Fitting a nanobody to a polar face of a ricin B lectin domain

A surface rich in serine, threonine, asparagine and aspartate poses a chemical problem: water already satisfies its polar groups, so a binder must replace whatever hydrogen bonds it displaces while finding nonpolar surface to bury. The site considered here was such a face, made of strands and loops with scattered proline, valine and leucine, on a ricin B lectin domain-containing protein from Paramarasmius palmivorus.

Target sequence: MPLPTQYYKVSNGGLFLALASETPNTPLSLQQDDGSSQMKWHTENQAGGAYYYLFSFYDGSTRKLGATVTTALAPDADVVGGTASKQWVITHAPGAASDIYSIVINGYAVTNNNGLVQLEAFDSTASSVPANQQWSFTKWQ

Starting binder, a 115-residue nanobody: EVQLVESGGGLVQAGESLRLSCAASGSTFGILLWGWYRQPPGKQREGVAAINADGTAAYAESVKGRFAISKANAKNTVYLQMNSLRPEDTAVYYCKVSKDLNQYWGQGTQVTVSS

The two are predicted to dock like this:
């Protein structure tokens, strides 16, 4: 089932995806869960789940900040905050728990590179998704 | 086009500190993001830290609390302060900048940490 449009916490390895500044090209970071709006992601289902926008509410601001990549899509490209979101393909990770998804654009997955949030090549033919490309989407409560 | 030159590498003992510098030259207007990467012997290059225009940084988990990235905007230079160095920090360290749709890399500087 596609993710419904909802506010989520998004995590990997026990750390939560966050945006700590509204300045364009702020790198997304992975942080301990502190309940702050920096970790509150509006995940907007589009075209029946064909793709999603990811928007952060930085520090309670009414200004939506989209998860994007401002360089060419390539390995080690940083995922950053910007005025628009990329059109992310978010699908359940095969063999993982029901709340675990990959986040992909044009063959590159959002990846936890030892605490840095970056793109790496995504193997859509693999029977499993690497652990550092598995993201838990938990409803924001 | 941006050219990057790293400096400050060397041989140190575990527990010591080093400060790396990366000076950017050429068409440096519009640099969006600065980063440090490292390539340990026989391993793939890995990200270490990144910093944006307002000084907001992200770090690899293995270096949090020990390394600090900073920049001097007037000098087009980014720094990596490396404290409490460990043998596993041994690597060639590379500076990277993101500008427009492009990423630019330096030549690298060797850091060797002996036990």
């Amino acid at each position: 089932m596609p993710l419904p449009t909802q506010y989520y916490k998004v995590s990997n390895g026990g750390l939560f995806l966050a945006l700590a500044s509204e300045t364009p090209n702020t790198p997304l970071s992975l942080q301990q869960d502190d309940g702050s709006s920096q970790m509150k992601w509006h995940t907007e289902n589009q075209a029946g789940g064909a793709y999603y926008y990811l928007f952060s509410f930085y520090d309670g601001s009414t200004r939506k900040l989209g998860a994007t990549v401002t360089t060419a899509l390539a390995p080690d490209a940083d995922v950053v905050g910007g005025t628009a979101s990329k059109q992310w393909v978010i699908t359940h990770a095969p063999g993982a728990a029901s709340d675990i998804y990959s986040i992909v654009i044009n063959g590159y997955a959002v990846t936890n590179n030892n605490g840095l949030v970056q793109l790496e090549a995504f193997d859509s033919t693999a029977s499993s998704v690497p652990a550092n490309q598995q993201w838990s989407f938990t409803k924001w409560q | 086009e941006v050219q990057l030159v790293e400096s400050g590498g060397g041989l140190v003992q575990a527990g010591e500190s080093l400060r790396l510098s990366c000076a950017a030259s050429g068409s440096t207007f519009g640099i969006l993001l600065w980063g440090w990467y490292r390539q340990p012997p026989g391993k793939q290059r890995e990200g270490v830290a990144a910093i944006n225009a307002d000084g907001t940084a992200a770090y690899a988990e293995s270096v949090k609390g020990r390394f600090a990235i900073s920049k001097a905007n007037a000098k087009n230079t980014v720094y990596l302060q490396m404290n409490s160095l460990r043998p596993e920090d041994t690597a060639v360290y590379y500076c990277k900048v993101s500008k427009d749709l492009n990423q630019y890399w330096g030549q690298g500087t060797q850091v060797t940490v002996s036990s």

All structures and effects on binding were computed from a model's assessment of the interface, and none was measured. Numbering runs sequentially along each chain and follows no antibody scheme. A script chose the edits, applying them to the best design so far, called the parent.

At the start, the binder's CDR2 loop lay against target S21, T23, T26 and P27, and its CDR1 reached N25, P27 and D78. CDR3 met target T71, A72 and D76, with binder K96 forming a salt bridge to D78. The framework also took part, reaching target L30, D76, N114 and Q118.

Trial 1 introduced N52F+L101S, and the binder was predicted to bind much more loosely. In the parent, N52 in CDR2 hydrogen-bonded to target T26 and packed against T26 and P27, while L101 in CDR3 rested on target T71 and made a backbone hydrogen bond with A72. The variant could not be placed reliably on the target. Phenylalanine lacks the amide's hydrogen bonding and serine lacks leucine's bulk, but their effects could not be separated.

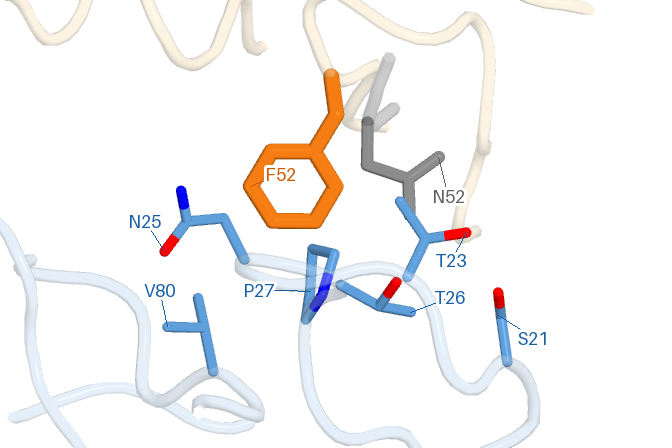
N52F near target S21, T23, T26 and P27, with the old side chain in gray, the new one in orange and target residues in blue. Each close-up shows one of several predicted models, with close polar atoms joined by dashes; only those that persist from model to model count as bonds in the text.

With A58V+Q103Y in trial 2, predicted engagement was greatly enhanced. In CDR2, A58 had touched only target P27, whereas valine also reached S29 and L116. In CDR3, Q103 had packed on target T71, and tyrosine kept that contact, added a hydrogen bond to T71 and extended to A77. Both larger side chains plausibly buried more surface, though neither could be credited alone. This variant became the parent.

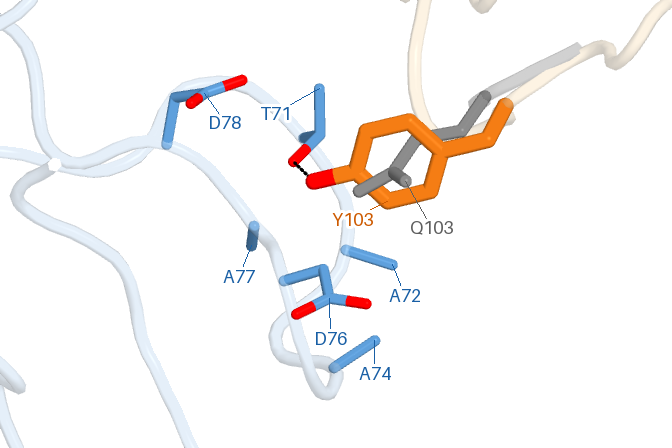
Q103Y with target T71, D76, A77 and D78.

Trial 3 altered the binder by D54T, which sharply loosened its modelled grip. D54 in CDR2 had hydrogen-bonded to target S21 and T23, while threonine merely packed on T23. Binder T56 also lost S21, and Y103 lost both its hydrogen bond to T71 and its contact with A77. A carboxylate is a strong acceptor for serine and threonine hydroxyls, and a shorter, neutral side chain was apparently no substitute.

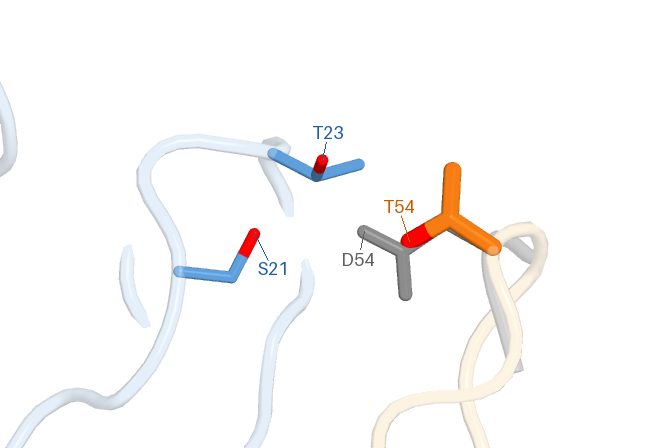
D54T beside target S21 and T23.

What T56N did in trial 4 was reduce predicted binding. T56 in CDR2 had packed on target S21 and T26, and asparagine retained only T26. Binder N52 gained packing and a hydrogen bond to the backbone at target N25, but D54 lost its hydrogen bonds to S21 and T23. The branched threonine may have helped hold its neighbour in position, so an edit can cost contacts made by another residue.

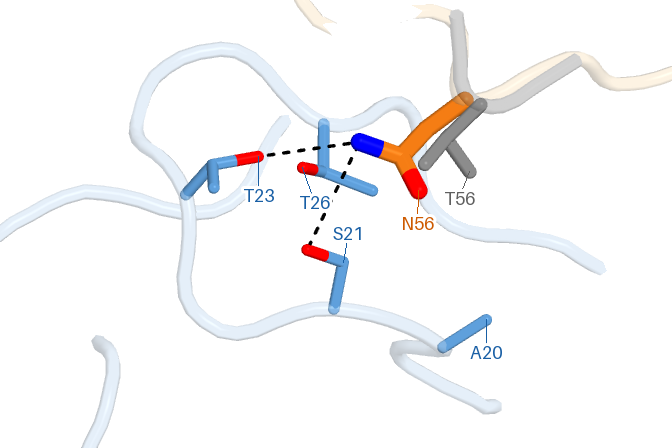
T56N among target A20, S21, T23 and T26.

Trial 5, S98R+Y103M, gave a binder computed to be far looser than the parent. Within CDR3, S98 had only grazed target T71, while Y103 hydrogen-bonded to T71 and packed on T71 and A77. No dependable bound structure emerged. Methionine gave up the ring and hydroxyl, and arginine may have been too large for its place, but either could have been responsible.

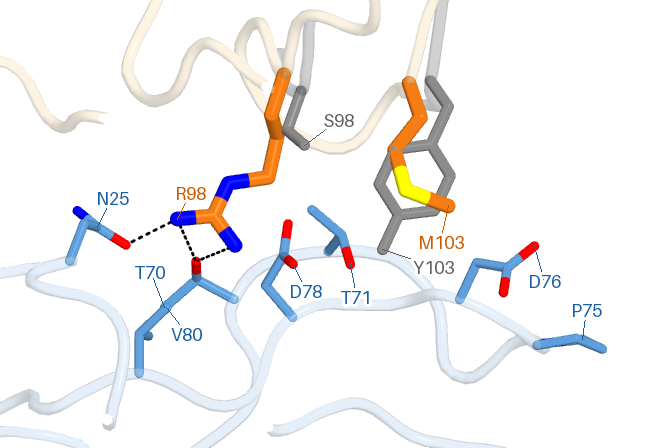
Y103M and S98R near target T70, T71, D76 and D78.

Once L33P+D100Y was introduced in trial 6, the binder was expected to bind far more weakly. L33 in CDR1 had packed against target P27 and D78, whereas D100 in CDR3 lay at the fringe of T70 and T71. The model found no convincing placement for the variant. Proline removes a backbone hydrogen bond donor and could have distorted CDR1, although a role for the tyrosine could not be excluded.

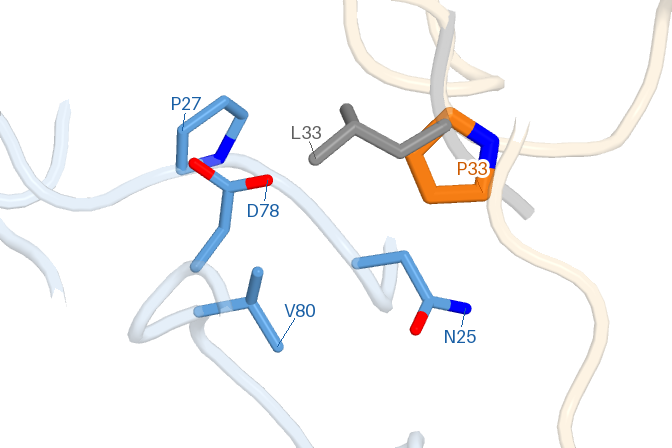
L33P laid onto the parent's pose, with target N25, P27, D78 and V80.

When the binder took on D54E in trial 7, its predicted engagement was severely impaired. Glutamate packed on target T23 but formed none of the aspartate's hydrogen bonds, and binder N52 stopped packing on T26. Gains elsewhere, from binder A60 to target N114 and from Y103 to D76 and the A77 backbone, did not compensate. Since the charge was unchanged, the extra methylene probably put the carboxylate out of register with the target's hydroxyls.

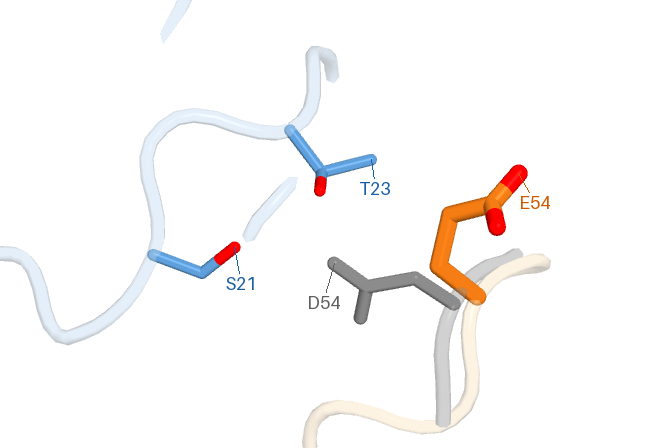
D54E beside target S21 and T23.

Trial 8 brought in L101F and left the modelled grip about as it was. The phenylalanine packed on target T71 just as leucine had, while binder K96 lost its hydrogen bond to the backbone of target D76. The ring found no new partner, which suggested that extra bulk had little to offer here. The parent was retained.

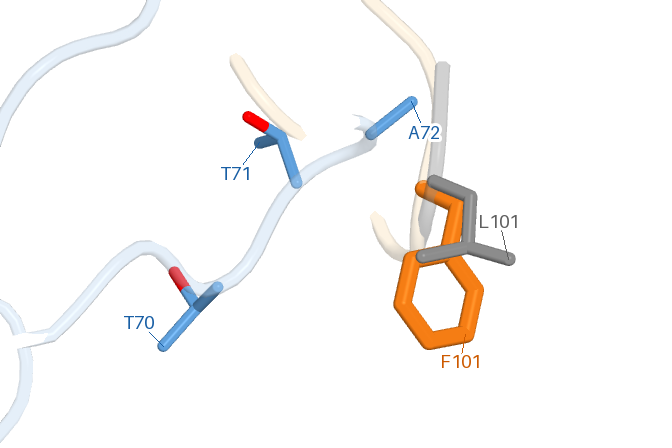
L101F with target T70, T71 and A72.

The effect of D54L in trial 9 was a steep fall in predicted binding. The parent's hydrogen bonds to target S21 and T23 could not be made by leucine, and the variant had no trustworthy pose. Leucine branches at the same carbon as aspartate, so a roughly similar shape seemed insufficient without the polar oxygens.

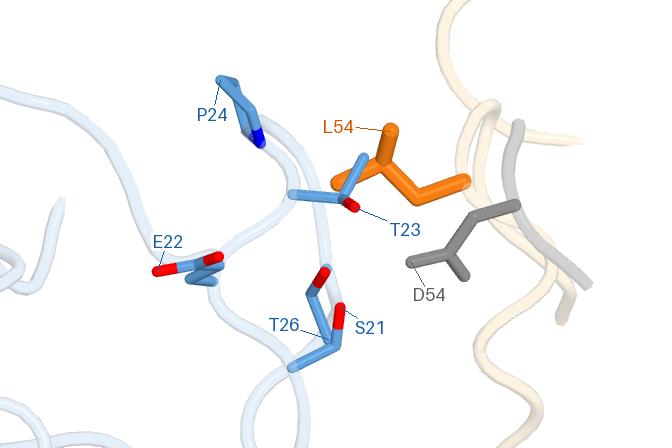
D54L laid onto the parent's pose, with target S21, E22, T23 and T26.

Trial 10, A50L, yielded a binder predicted to be tighter than the parent. A50 in CDR2 had hardly reached target P27, whereas leucine packed on both P27 and D78. Proline's ring offers nonpolar surface, and the longer side chain probably filled a gap beside it. This came despite losses at target D76, where binder Y37 stopped packing and K96 lost its backbone hydrogen bond. A50L was carried forward.

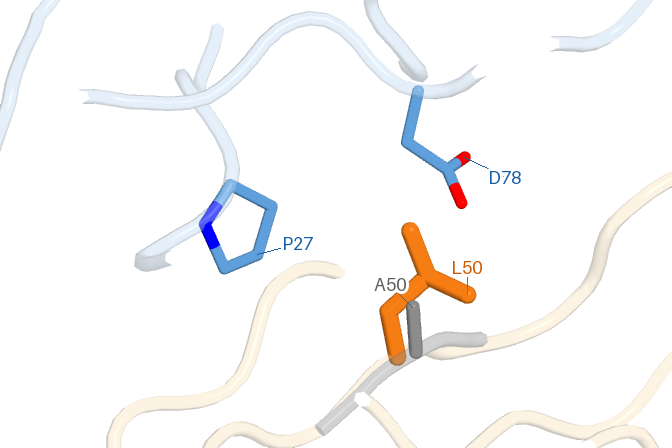
A50L next to target P27 and D78.

With Y59Q+L101V in place for trial 11, the binder was computed to bind about as before. Position 59 in CDR2 only skimmed target G115 and L116, whether tyrosine or glutamine. Valine at 101 gave up leucine's packing on target T71 and merely brushed T70, T71 and A72. Both side chains looked peripheral, in keeping with the earlier tolerance of phenylalanine at 101, and the parent stayed.

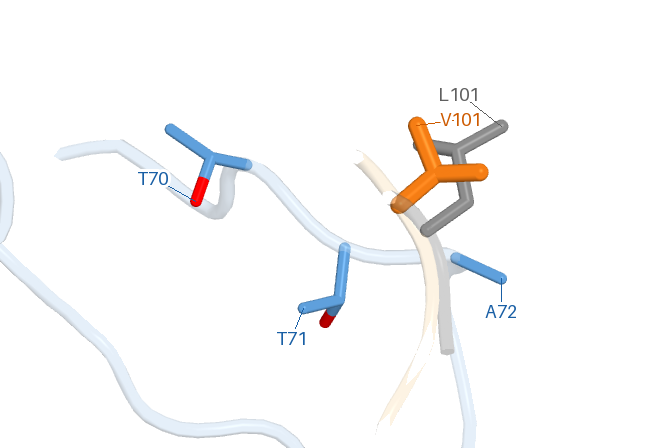
L101V with target T70, T71 and A72.

When the binder took on N52L in trial 12, its expected engagement was badly impaired. N52 had both hydrogen-bonded to and packed on target T26, and the leucine variant could not be docked with any certainty. This edit stood alone, and it suggested that the amide's polarity mattered. The phenylalanine in trial 1 could therefore have been sufficient to explain that result.

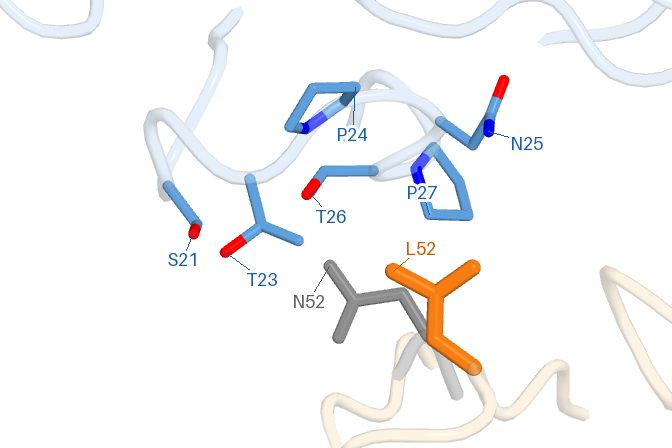
N52L among target S21, T23, N25, T26 and P27.

Trial 13 altered the binder by D54P+D100E, greatly loosening its predicted grip. Proline packed on target T23 without the hydrogen bonds to S21 and T23, and E100 stayed as marginal to T70 and T71 as D100 had been. Binder L32, T56 and V58 lost their packing on target N25, S21 and L116 respectively, while A60 gained N114 and K96 regained the D76 backbone. The earlier single edits made position 54 the likelier cause.

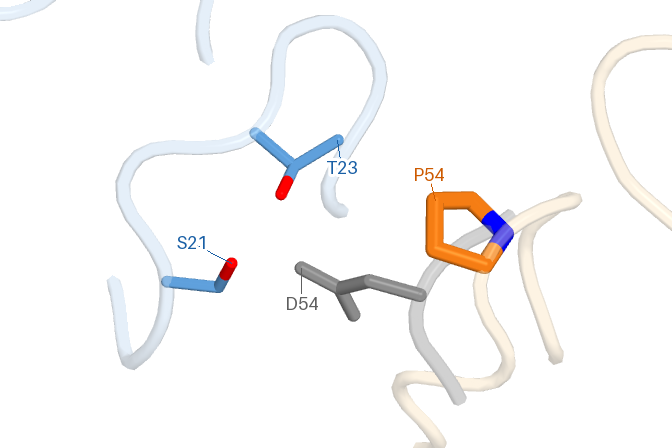
D54P beside target S21 and T23.

What D54E+D100I did in trial 14 was cut predicted binding heavily. Glutamate again packed on target T23 without hydrogen bonding, and I100 only brushed T70. Binder T56 lost target S21, and Y103 lost the hydrogen bonds it made in this parent to the side chain and backbone of D78. The result resembled D54E alone, with no sign of rescue by isoleucine.

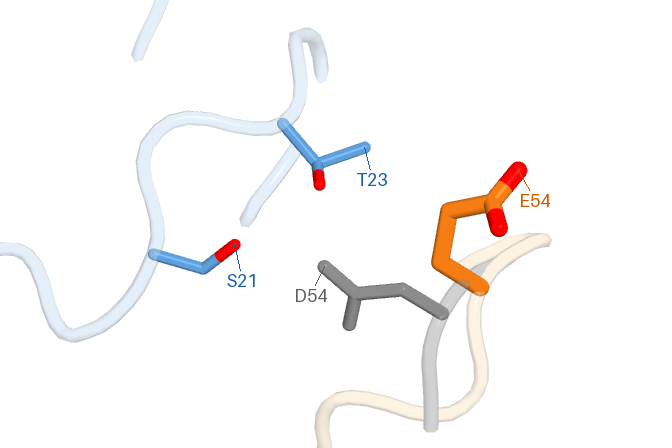
D54E with target S21 and T23.

Trial 15, D54M, was modelled as far looser than the parent. Methionine kept the packing on target T23 but lost the hydrogen bonds to S21 and T23, and binder T56 again slipped off S21. A flexible, largely nonpolar chain could reach the site, but apparently could not anchor the loop there.

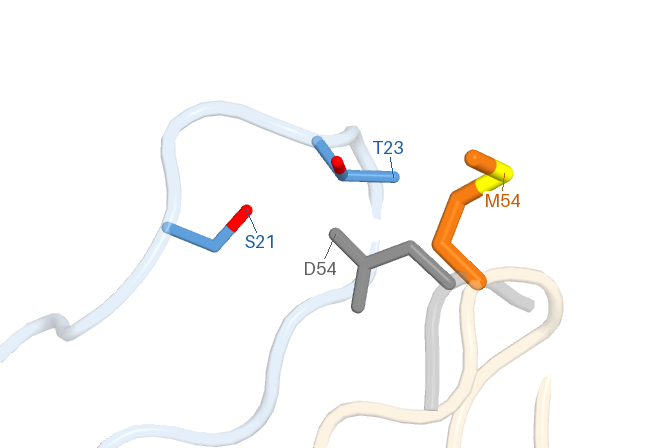
D54M beside target S21 and T23.

Once L33Y was introduced in trial 16, the binder was predicted to bind more tightly. Tyrosine kept leucine's packing on target P27 and D78, extended to T70 and V80, and hydrogen-bonded to D78. Binder L32 also gained T70, although V58 lost P27 and L116. A broad ring bearing a hydroxyl plausibly suited this patch, where nonpolar surface adjoined a carboxylate. The variant became the parent.

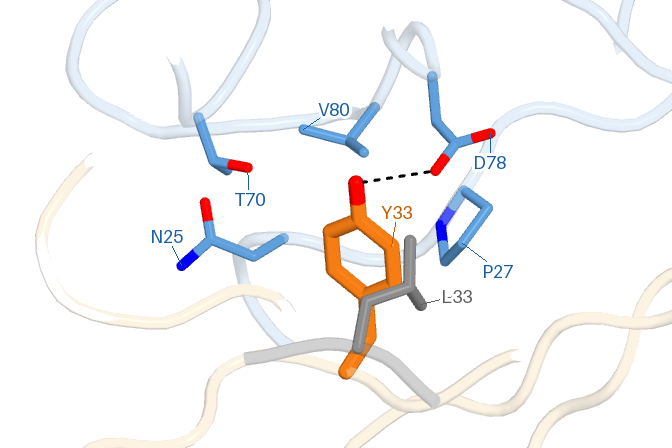
L33Y among target P27, T70, D78 and V80.

When the binder took on S98D in trial 17, its computed engagement was strongly impaired. In this parent S98 hydrogen-bonded to target T70, and aspartate did too. Binder L101 gained packing on T70, while Y33 lost V80 and L50 lost D78. These modest shifts did not readily explain so large a drop. An unfavorable negative charge near the target's acidic D76 and D78 was one possibility.

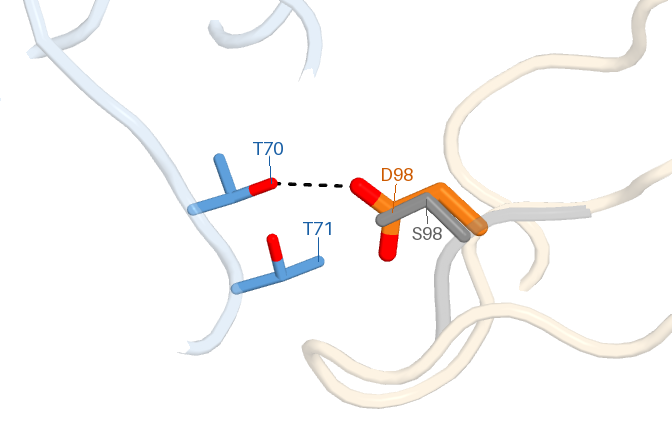
S98D with target T70 and T71.

The best design overall came from trial 16 and carried L33Y+A50L+A58V+Q103Y. Its interface was modelled with confidence, and its predicted binding was far better than that of the start.

Final sequence: EVQLVESGGGLVQAGESLRLSCAASGSTFGILYWGWYRQPPGKQREGVALINADGTAVYAESVKGRFAISKANAKNTVYLQMNSLRPEDTAVYYCKVSKDLNYYWGQGTQVTVSS

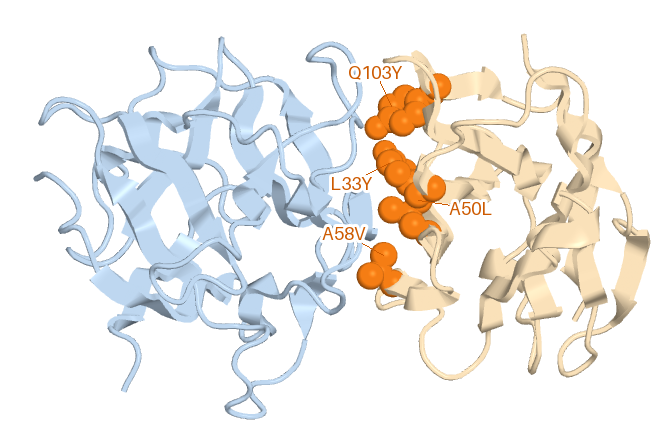
The whole final complex, with the target in pale blue, the binder in pale orange and side chains that differ from the start as orange spheres.

For this target, the predictions favored a precise polar fit in CDR2: binder D54 hydrogen-bonding to target S21 and T23, N52 to S21 and T26, and T56 packing alongside. Around target P27 and D78 they favored fuller side chains, namely leucine at binder position 50 and tyrosine at 33. They also favored the pairing of V58, which ended against target S29, with Y103, which packed on T71 and A77 and hydrogen-bonded to D78. Binder Y37 and K96 engaged D78 too, and framework residues 60 to 62 and K64 met target L15, L116, N114 and L30, though none of these positions was varied.

The predictions argued against every tested replacement of binder D54, even glutamate, against nonpolar residues at 52, and against asparagine at 56. They favored keeping a small, neutral serine at 98, and cast doubt on proline at 33 and methionine at 103, each seen only with a second edit. Positions 59 and 101 appeared more forgiving. Overall, they favored preserving the short polar side chains that matched the target's hydroxyls while adding bulk where it could reach new surface.